Successive edits to a nanobody against a DUF5082 domain-containing protein from Halobacillus

The target was a DUF5082 domain-containing protein from Halobacillus, and its sequence, which may be one domain of the whole, was: MSLLLSILKQDRYQKERELAELQDCQRELANLQDELIQQQSRVGEPELSPNTWHGARANEFNGSREDMTDAYRDISKTQMNRAQDEVEQKIGQIRQQLGYLGHQIAAERRRMEEEEEGA

The starting nanobody, numbered sequentially along the chain, was: QVQLQESGGGLVQPGGSLRLSCAASGDVSSIFRRGWYRQSPGKQRELVATILNSGIAGHVYSVKGRFTISRENAKNAWYLQMNSLKPEDTGVYYCHAALRGGPDSWGQGTQVTVSS

In silico complex, binder last:
Amino acid sequence: MSLLLSILKQDRYQKERELAELQDCQRELANLQDELIQQQSRVGEPELSPNTWHGARANEFNGSREDMTDAYRDISKTQMNRAQDEVEQKIGQIRQQLGYLGHQIAAERRRMEEEEEGA
Amino acid sequence: QVQLQESGGGLVQPGGSLRLSCAASGDVSSIFRRGWYRQSPGKQRELVATILNSGIAGHVYSVKGRFTISRENAKNAWYLQMNSLKPEDTGVYYCHAALRGGPDSWGQGTQVTVSS
């Protein structure tokens, strides 16, 4: 095996491992986002009947719960979207690098086969 | 287009050391592999050492343990540290860059002579 082919395959192996780790990270972030969305539902879940609470008091409690739900939703959307975007960008970069490596490995294999046939 | 310039060659006694430097300019973002080749008298140019953008490096068996390729990304430069030099290491050393979407780029060569 040529020196060049050997180091190209080593680089591919490392990048394939990194890709798998990032895909695991992406799945974990999606699961965490789902958990935060479910907890957001539970924060707003105790629905108070307007008939049980007369006017102003029910509106005040529902308004405070809605403010809390909105803040929690903003945190989960903003922070998780940033993290997911960063992971997705790194996945894209590694996939592009794997494409380049694949072409270079194929080219080196062809060069080696041509040298063996000419020898 | 990428331009390469070597430095650091010279005359050295057996067992001595030299450090070759390669400076790259131009479209350096297109480089996907960097290296050093050498051409001894009467022989074809041969790969000595190469390094990928990931930092993975390889050295041919005849220089393994004695030569080390390295790079400095901030300067678009790479180096060949040559230790325990032998007369058979004598030759012209060329820095090399493999480019995406174009022919390889080569330096002009620097002479290394190992002689008592």

The structures and the changes in binding described here all came from computation, and none was measured in an experiment.

The first mutant carried R100->M, in CDR3 of the binder. The edit gave a predicted gain in binding, and the mutant became the current lead. R100 had rested against the target's Y100, and M100 kept that contact. Elsewhere, the binder's F32 in CDR1 now also reached the target's Y100 and L101, while I56 in CDR2 let go of Q14. A likely reason is that an uncharged, flexible methionine sits more easily against a tyrosine ring than a charged arginine does.

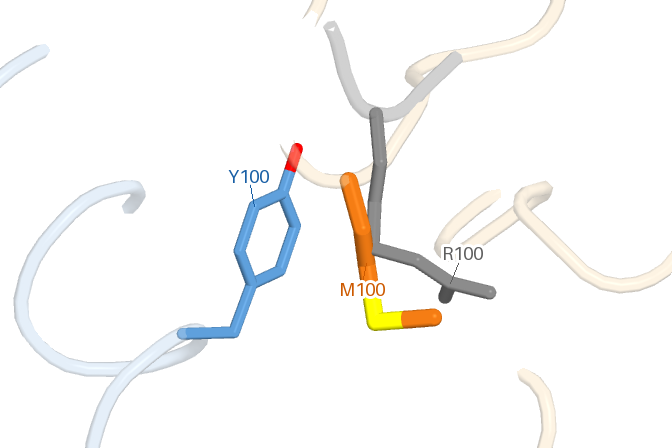
Close-up of R100->M, with the old side chain in gray, the new one in orange and the target's Y100 in blue. Only one of the repeated predictions is pictured each time, with dashes for its possible hydrogen bonds; the text counts only contacts that most of the models share.

The same CDR3 position was edited again, as M100->I. Computed binding went down, and the current lead was kept. The binder shifted on the target, so the contact with the target's Y100 was lost and I100 came only loosely near Q14 and E18. Isoleucine is as greasy as methionine but shorter and branched, so reach, more than oiliness, may be what this position lacked.

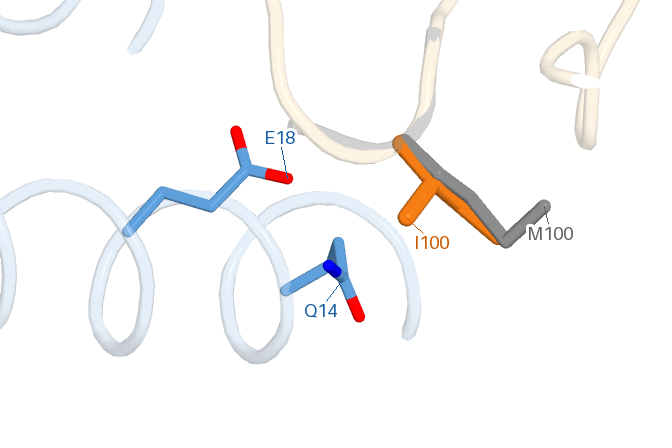
Close-up of M100->I, the old binder laid onto the new pose, with the target's Q14 and E18.

In CDR2, the next mutant had G58->Q. This edit is predicted to be strongly harmful, and it was not carried forward. G58 had sat close to the target's L3 and I7 with only slight contact, and with Q58 the model could no longer place the binder with confidence. There are therefore no new contacts to read. One plausible inference is that a long, polar side chain is a poor neighbor for two greasy residues where glycine had taken up almost no room.

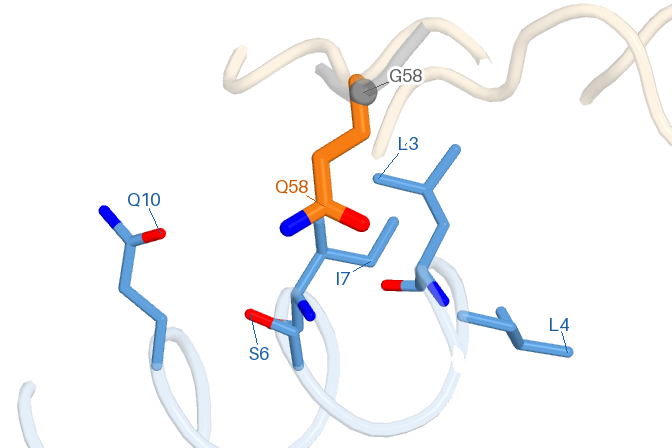
Close-up of G58->Q, the variant laid onto the earlier design's pose, with the target's L3, L4, S6, I7 and Q10.

Three edits were then combined, F32->T/R33->F in CDR1 and T50->I in CDR2. The mutant ranked lower than the current lead, which stayed in place. T32 kept the contact with the target's Y100 but lost those with L101 and Q104. F33 still touched L4, as R33 had, and I50 added L3 and L4 to the existing contact with I7, while the binder's L47 gained L3. The added greasy contacts did not bring a predicted gain. Swapping an aromatic ring for small, polar threonine may have cost more than they returned, but the three edits were not separated.

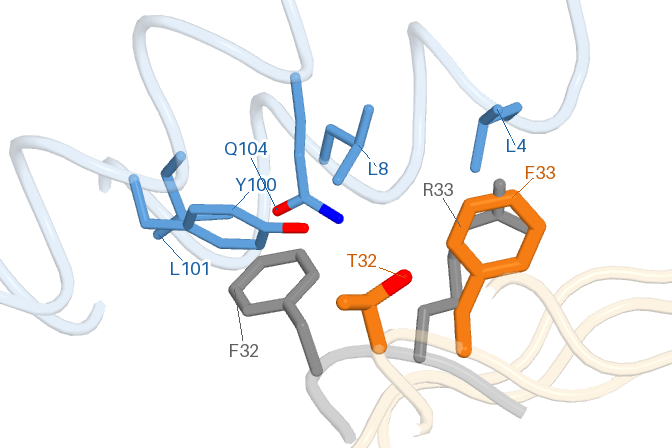
Close-up of F32->T and R33->F, with the target's L4, L8, Y100, L101 and Q104.

Another triple mutant joined R33->I in CDR1, L52->M in CDR2 and L99->S in CDR3. The predicted effect was positive, and all three edits were carried forward in a new current lead. I33 gave up the contact R33 had made with the target's L4 and sat loosely near L8 and Y100. M52 held the same three residues as L52 had, I7, L8 and D11. S99 lost the hydrogen bond that the backbone of L99 had made to Y100. Meanwhile F32 gained K15 and Q97, and L47 gained L3. Removing a positive charge from a largely greasy patch may have helped, but the gain belongs to the set and cannot be assigned to one edit.

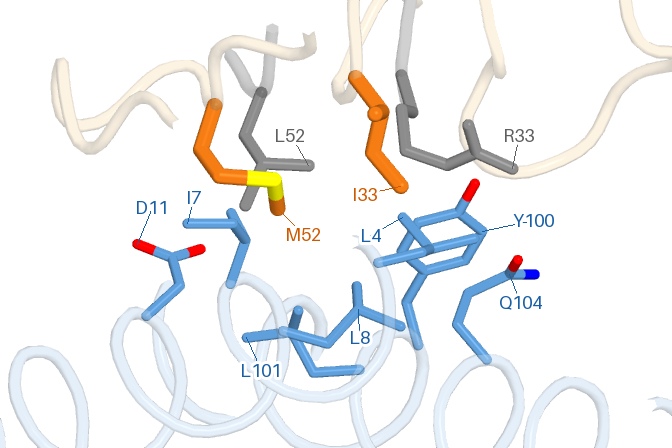
Close-up of R33->I and L52->M, with the target's L4, I7, L8, D11, Y100, L101 and Q104.

The mutant with M100->F returned to the CDR3 methionine. It showed a large predicted loss, and the current lead was unchanged. M100 had touched the target's Q96, Q97 and Y100, whereas F100 touched Y100 alone. F32 also lost K15 and Q97, and V60 lost L3. An aromatic partner for the tyrosine was evidently not enough in the model. The stiffer, bulkier ring probably could not follow the surface as methionine had.

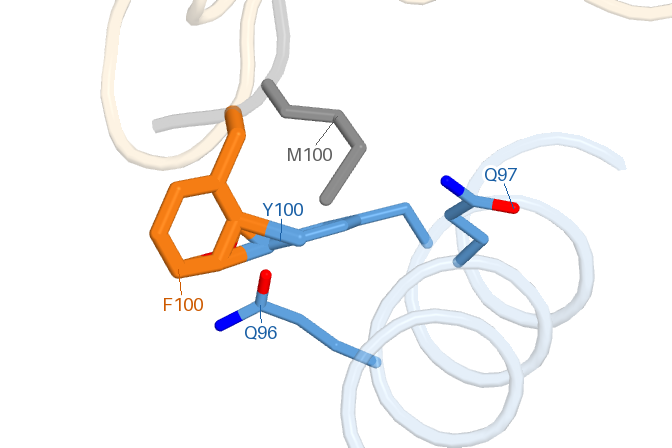
Close-up of M100->F, with the target's Q96, Q97 and Y100.

Two neighbors in CDR2 were edited together as G58->S/H59->D. Computed binding went down by a wide margin, and neither edit was kept. Both residues had been only lightly in contact, G58 with the target's L3 and I7 and H59 with L3, and the model found no confident placement for the mutant. A negative charge beside a leucine is an unfavorable pairing, and the added side chain at 58 may also have been unwelcome, but the two effects cannot be told apart here.

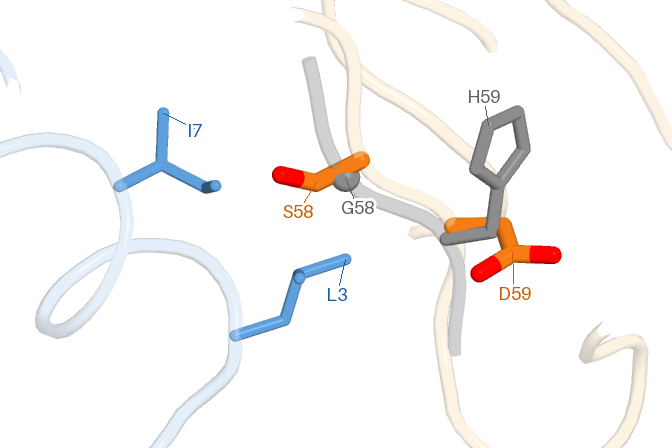
Close-up of G58->S and H59->D, the variant laid onto the earlier design's pose, with the target's L3 and I7.

The next mutant paired I33->W in CDR1 with S99->I in CDR3. The pair is predicted to be harmless, ranking about level with the current lead, which was retained. W33 made much broader contact than I33, touching the target's L4, L8, Y100 and Q104, and the backbone of I99 formed a hydrogen bond to Y100. V60 lost its contact with L3. The larger surface brought no predicted benefit, and the contacts do not show why.

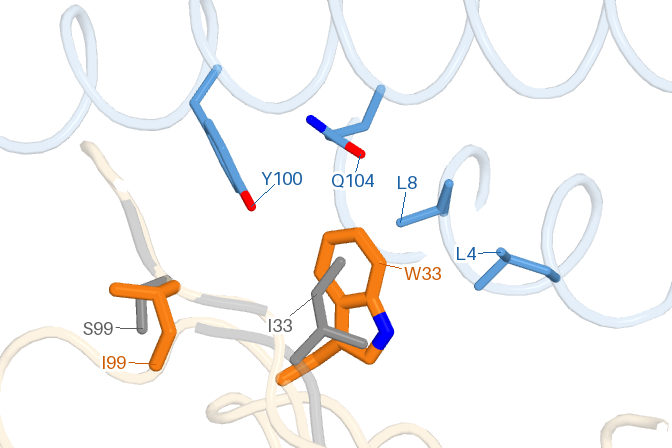
Close-up of I33->W and S99->I, with the target's L4, L8, Y100 and Q104.

A further triple mutant carried M52->L in CDR2 and S99->V/M100->R in CDR3. It suffered a large predicted loss, and the current lead stood. M52 had touched the target's I7, L8 and D11, S99 had sat loosely by Y100, and M100 had covered Q96, Q97 and Y100. None of the replacements could be placed confidently. Leucine had made the same contacts at position 52 in the starting design, so the charged arginine is a more natural suspect, but this mutant does not isolate it.

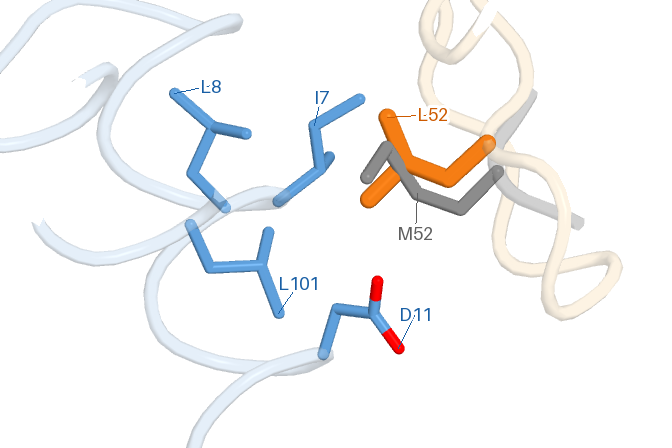
Close-up of M52->L, with the target's I7, L8, D11 and L101.

In CDR3, A98->Y was tried alone. The edit is predicted to be very harmful, and it was dropped. A98 had only brushed the target's Y100, while Y98 made a fuller contact with Q104. That contact came at a price: F32 lost K15, V60 lost L3 and M100 lost Q96. The probable reason is size, with a large ring crowding a spot where alanine had left its neighbors free to settle.

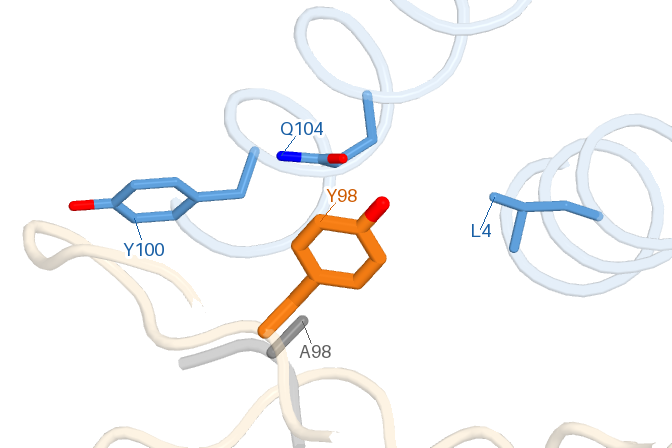
Close-up of A98->Y, with the target's L4, Y100 and Q104.

Edits in all three CDRs came together in F32->L/G58->T/S99->R. The mutant ranked far lower in predicted binding than the current lead, which was kept. F32 had touched the target's K15, Q97, Y100 and L101, and G58 and S99 had made only light contacts, with L3 and I7 and with Y100 respectively. No confident placement was found for the mutant. Loss of the aromatic ring, bulk at 58 and a new positive charge at 99 are all possible causes, and nothing here separates them.

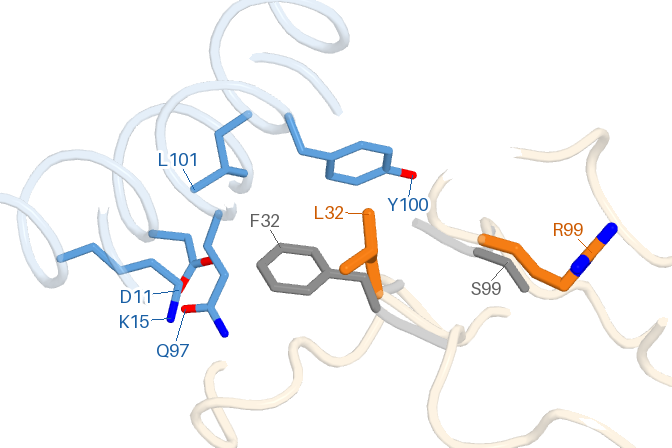
Close-up of F32->L and S99->R, the variant laid onto the earlier design's pose, with the target's D11, K15, Q97, Y100 and L101.

The following mutant combined F32->S in CDR1 with S54->N in CDR2. The predicted effect was strongly negative, and the current lead remained. S32 kept only the target's Y100 out of the four residues F32 had touched. N54 preserved the hydrogen bond to D11 that S54 had made, and I33 gained Q104. Since the contact at 54 survived, the small, polar serine at 32 is the likelier source of the loss, though the pair was not split.

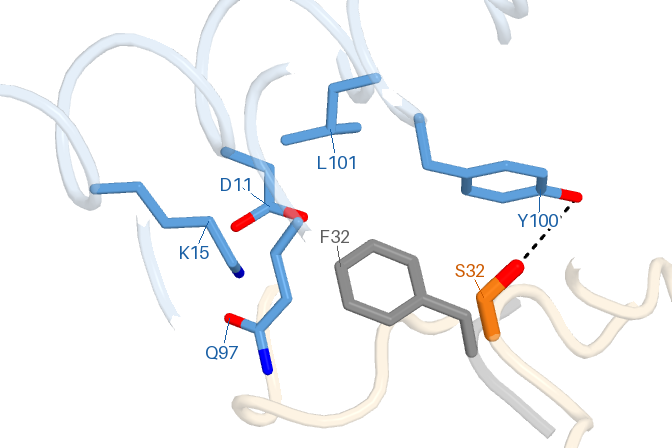
Close-up of F32->S, with the target's D11, K15, Q97, Y100 and L101.

I33->W in CDR1 was next examined by itself. It is predicted to be neutral, and the current lead was not replaced. W33 again spread over the target's L4, L8, Y100 and Q104, where I33 had only approached L8 and Y100. The backbone of S99 also formed a hydrogen bond to Y100, so that bond did not depend on isoleucine at 99. Position 33 seemed able to hold a large aromatic group, but why the additional contacts did not count for more is unclear.

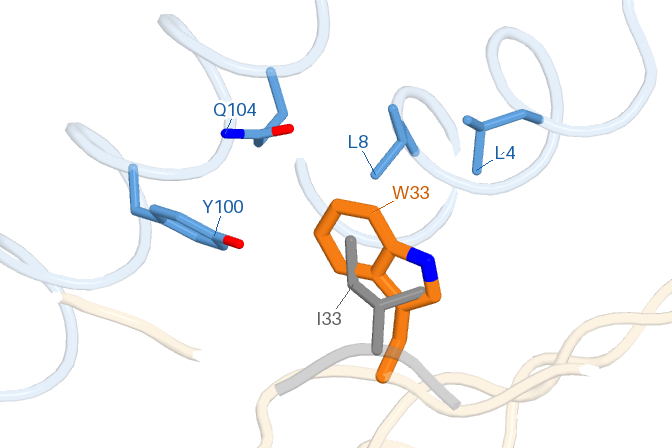
Close-up of I33->W, with the target's L4, L8, Y100 and Q104.

With M100->R, the starting residue came back to CDR3 as a single edit. Computed binding went down sharply, and the edit was rejected. M100 had lain against the target's Q96, Q97 and Y100, and with R100 the binder had no confident placement. This mutant shows that arginine here is sufficient, without other edits, for a large predicted loss. Its positive charge probably fits this site less well than methionine's neutral, flexible chain.

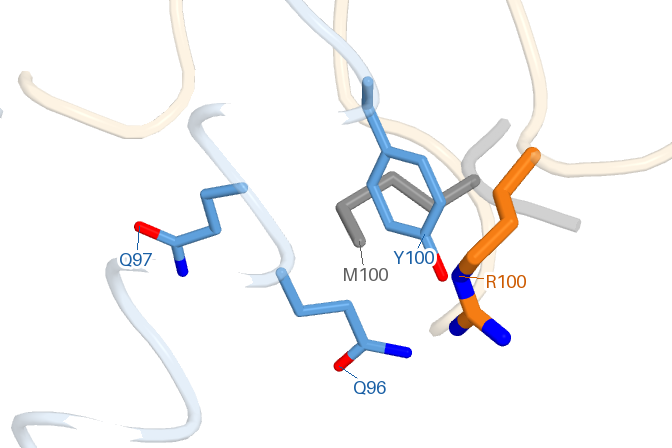
Close-up of M100->R, with the target's Q96, Q97 and Y100.

The opposite charge was placed at the same position with M100->D. This too gave a large predicted loss, and M100 was retained. D100 touched the target's Y100 but not Q96 or Q97. F32 lost K15 and Q97, V60 lost L3, and I33 gained Q104. Aspartate is short as well as charged, so it offers little greasy surface to the tyrosine, which may explain the result.

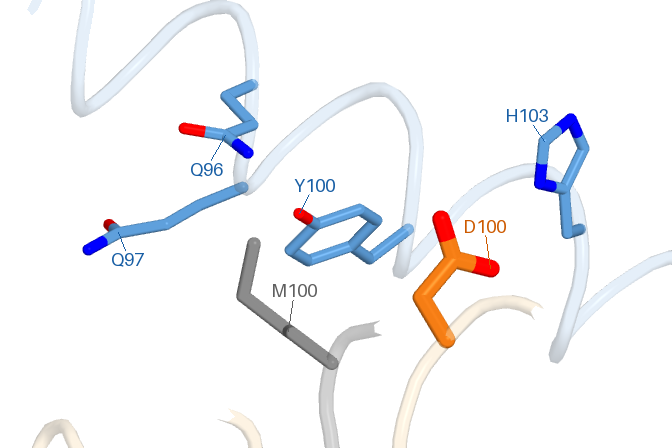
Close-up of M100->D, with the target's Q96, Q97, Y100 and H103.

One mutant then joined F32->Y in CDR1 with S54->G in CDR2. Its predicted effect was positive, and both edits passed into a new current lead. Y32 kept the target's Q97, Y100 and L101, lost K15, and added both contact and a hydrogen bond with D11. G54 gave up the hydrogen bond S54 had made to D11 and had no steady contact. I33 settled more firmly on Y100, while V60 lost L3. Tyrosine retains the aromatic ring and adds a polar hydroxyl, so it may have taken over the role of S54, but the gain belongs to the pair.

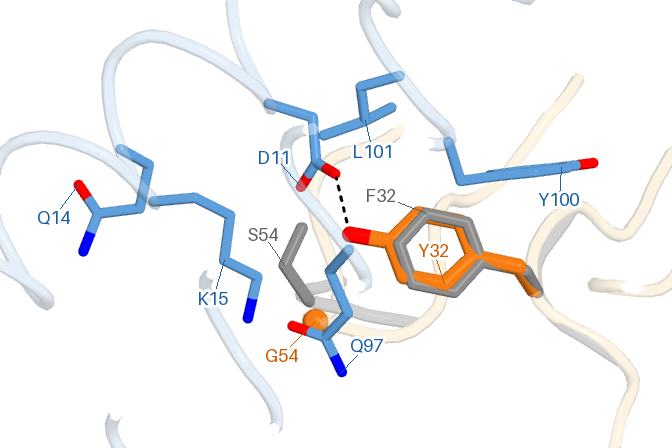
Close-up of F32->Y and S54->G, with the target's D11, Q14, K15, Q97, Y100 and L101.

In CDR1, I33->V made a very small change in size. Even so, the edit is predicted to be severely harmful, and it was not adopted. I33 had rested on the target's Y100, and with V33 the model gave no confident placement. Valine is slightly smaller and may fill the space less well, but the contacts do not explain so large a drop from so modest an edit.

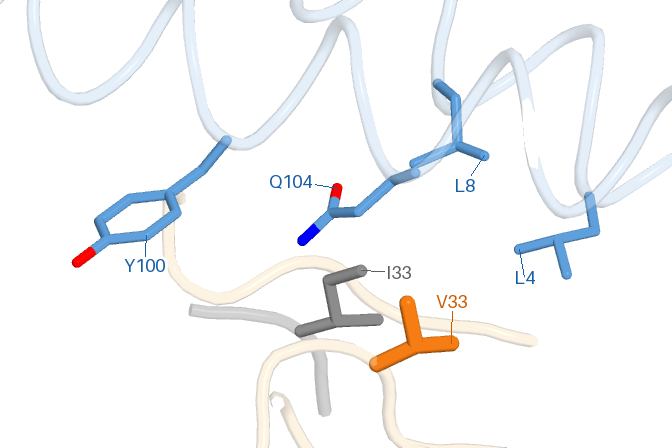
Close-up of I33->V, with the target's L4, L8, Y100 and Q104.

The last mutant had H59->M in CDR2. It ranked about the same in predicted binding as the current lead, which was left as it was. M59, like H59, came only lightly near the target's L3, and V60 regained contact with that leucine. A residue at the edge of the contact area probably has little influence, provided that it brings nothing disruptive.

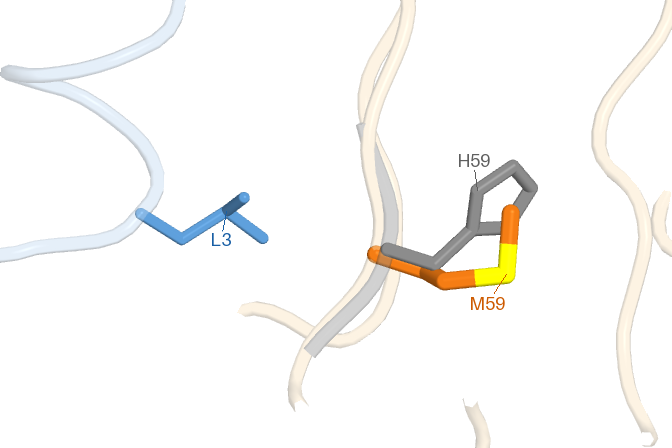
Close-up of H59->M, with the target's L3.

The best design overall was therefore the F32->Y/S54->G mutant, which also carried R33->I, L52->M, L99->S and R100->M. It ranked far higher in predicted binding than the starting nanobody, and its modelled interface was a confident one. Its sequence was: QVQLQESGGGLVQPGGSLRLSCAASGDVSSIYIRGWYRQSPGKQRELVATIMNGGIAGHVYSVKGRFTISRENAKNAWYLQMNSLKPEDTGVYYCHAASMGGPDSWGQGTQVTVSS

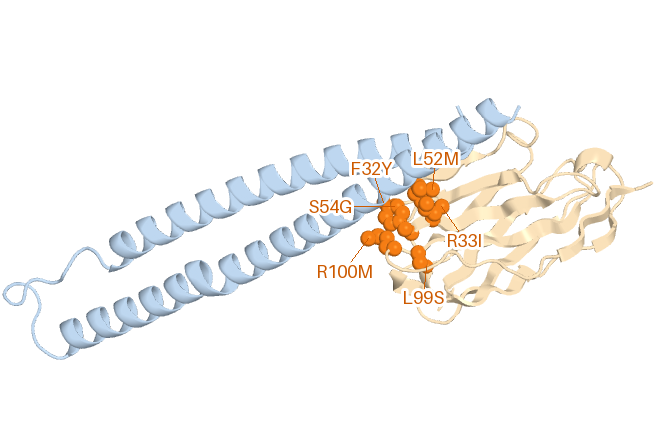
The whole final complex, with the target in pale blue, the binder in pale orange and the side chains that differ from the start as orange spheres.

Taken together, the predictions favor a binder that lays a mostly greasy, uncharged surface across the target's helices and keeps a few polar contacts at its edge. The clearest preference is at position 100 in CDR3, where methionine covers the target's Q96, Q97 and Y100. Isoleucine, phenylalanine, arginine and aspartate each ranked lower there as single edits, so neither greasiness nor an aromatic ring was sufficient alone.

At position 32 in CDR1, an aromatic residue is favored, with tyrosine able to touch Q97, Y100 and L101 and to hydrogen-bond with D11. Threonine, leucine and serine appeared only in losing combinations, so the case against them is suggestive. Position 33 suits isoleucine. Tryptophan was tolerated in the earlier lead, but valine was predicted to be very harmful in the later one.

In CDR2, M52 covers I7, L8 and D11, though its advantage over leucine was never isolated. I56, which was not varied, touches Q10, D11 and Q14, and T50 touches I7. The framework residue L47, also unvaried, meets L3 and L4. The hydrogen bond from S54 to D11 appears dispensable when Y32 supplies one.

Close to the target, small residues are worth keeping at 58 and 98: glutamine at the first and tyrosine at the second each gave a large predicted loss. Serine and threonine at 58 also failed, but only alongside other edits. Position 59 accepts methionine, while aspartate there remains doubtful. At 99, serine serves well enough, and a backbone hydrogen bond to Y100 did not by itself bring a predicted gain. The main things to avoid are charge at position 100 and added bulk where the binder passes close to the target.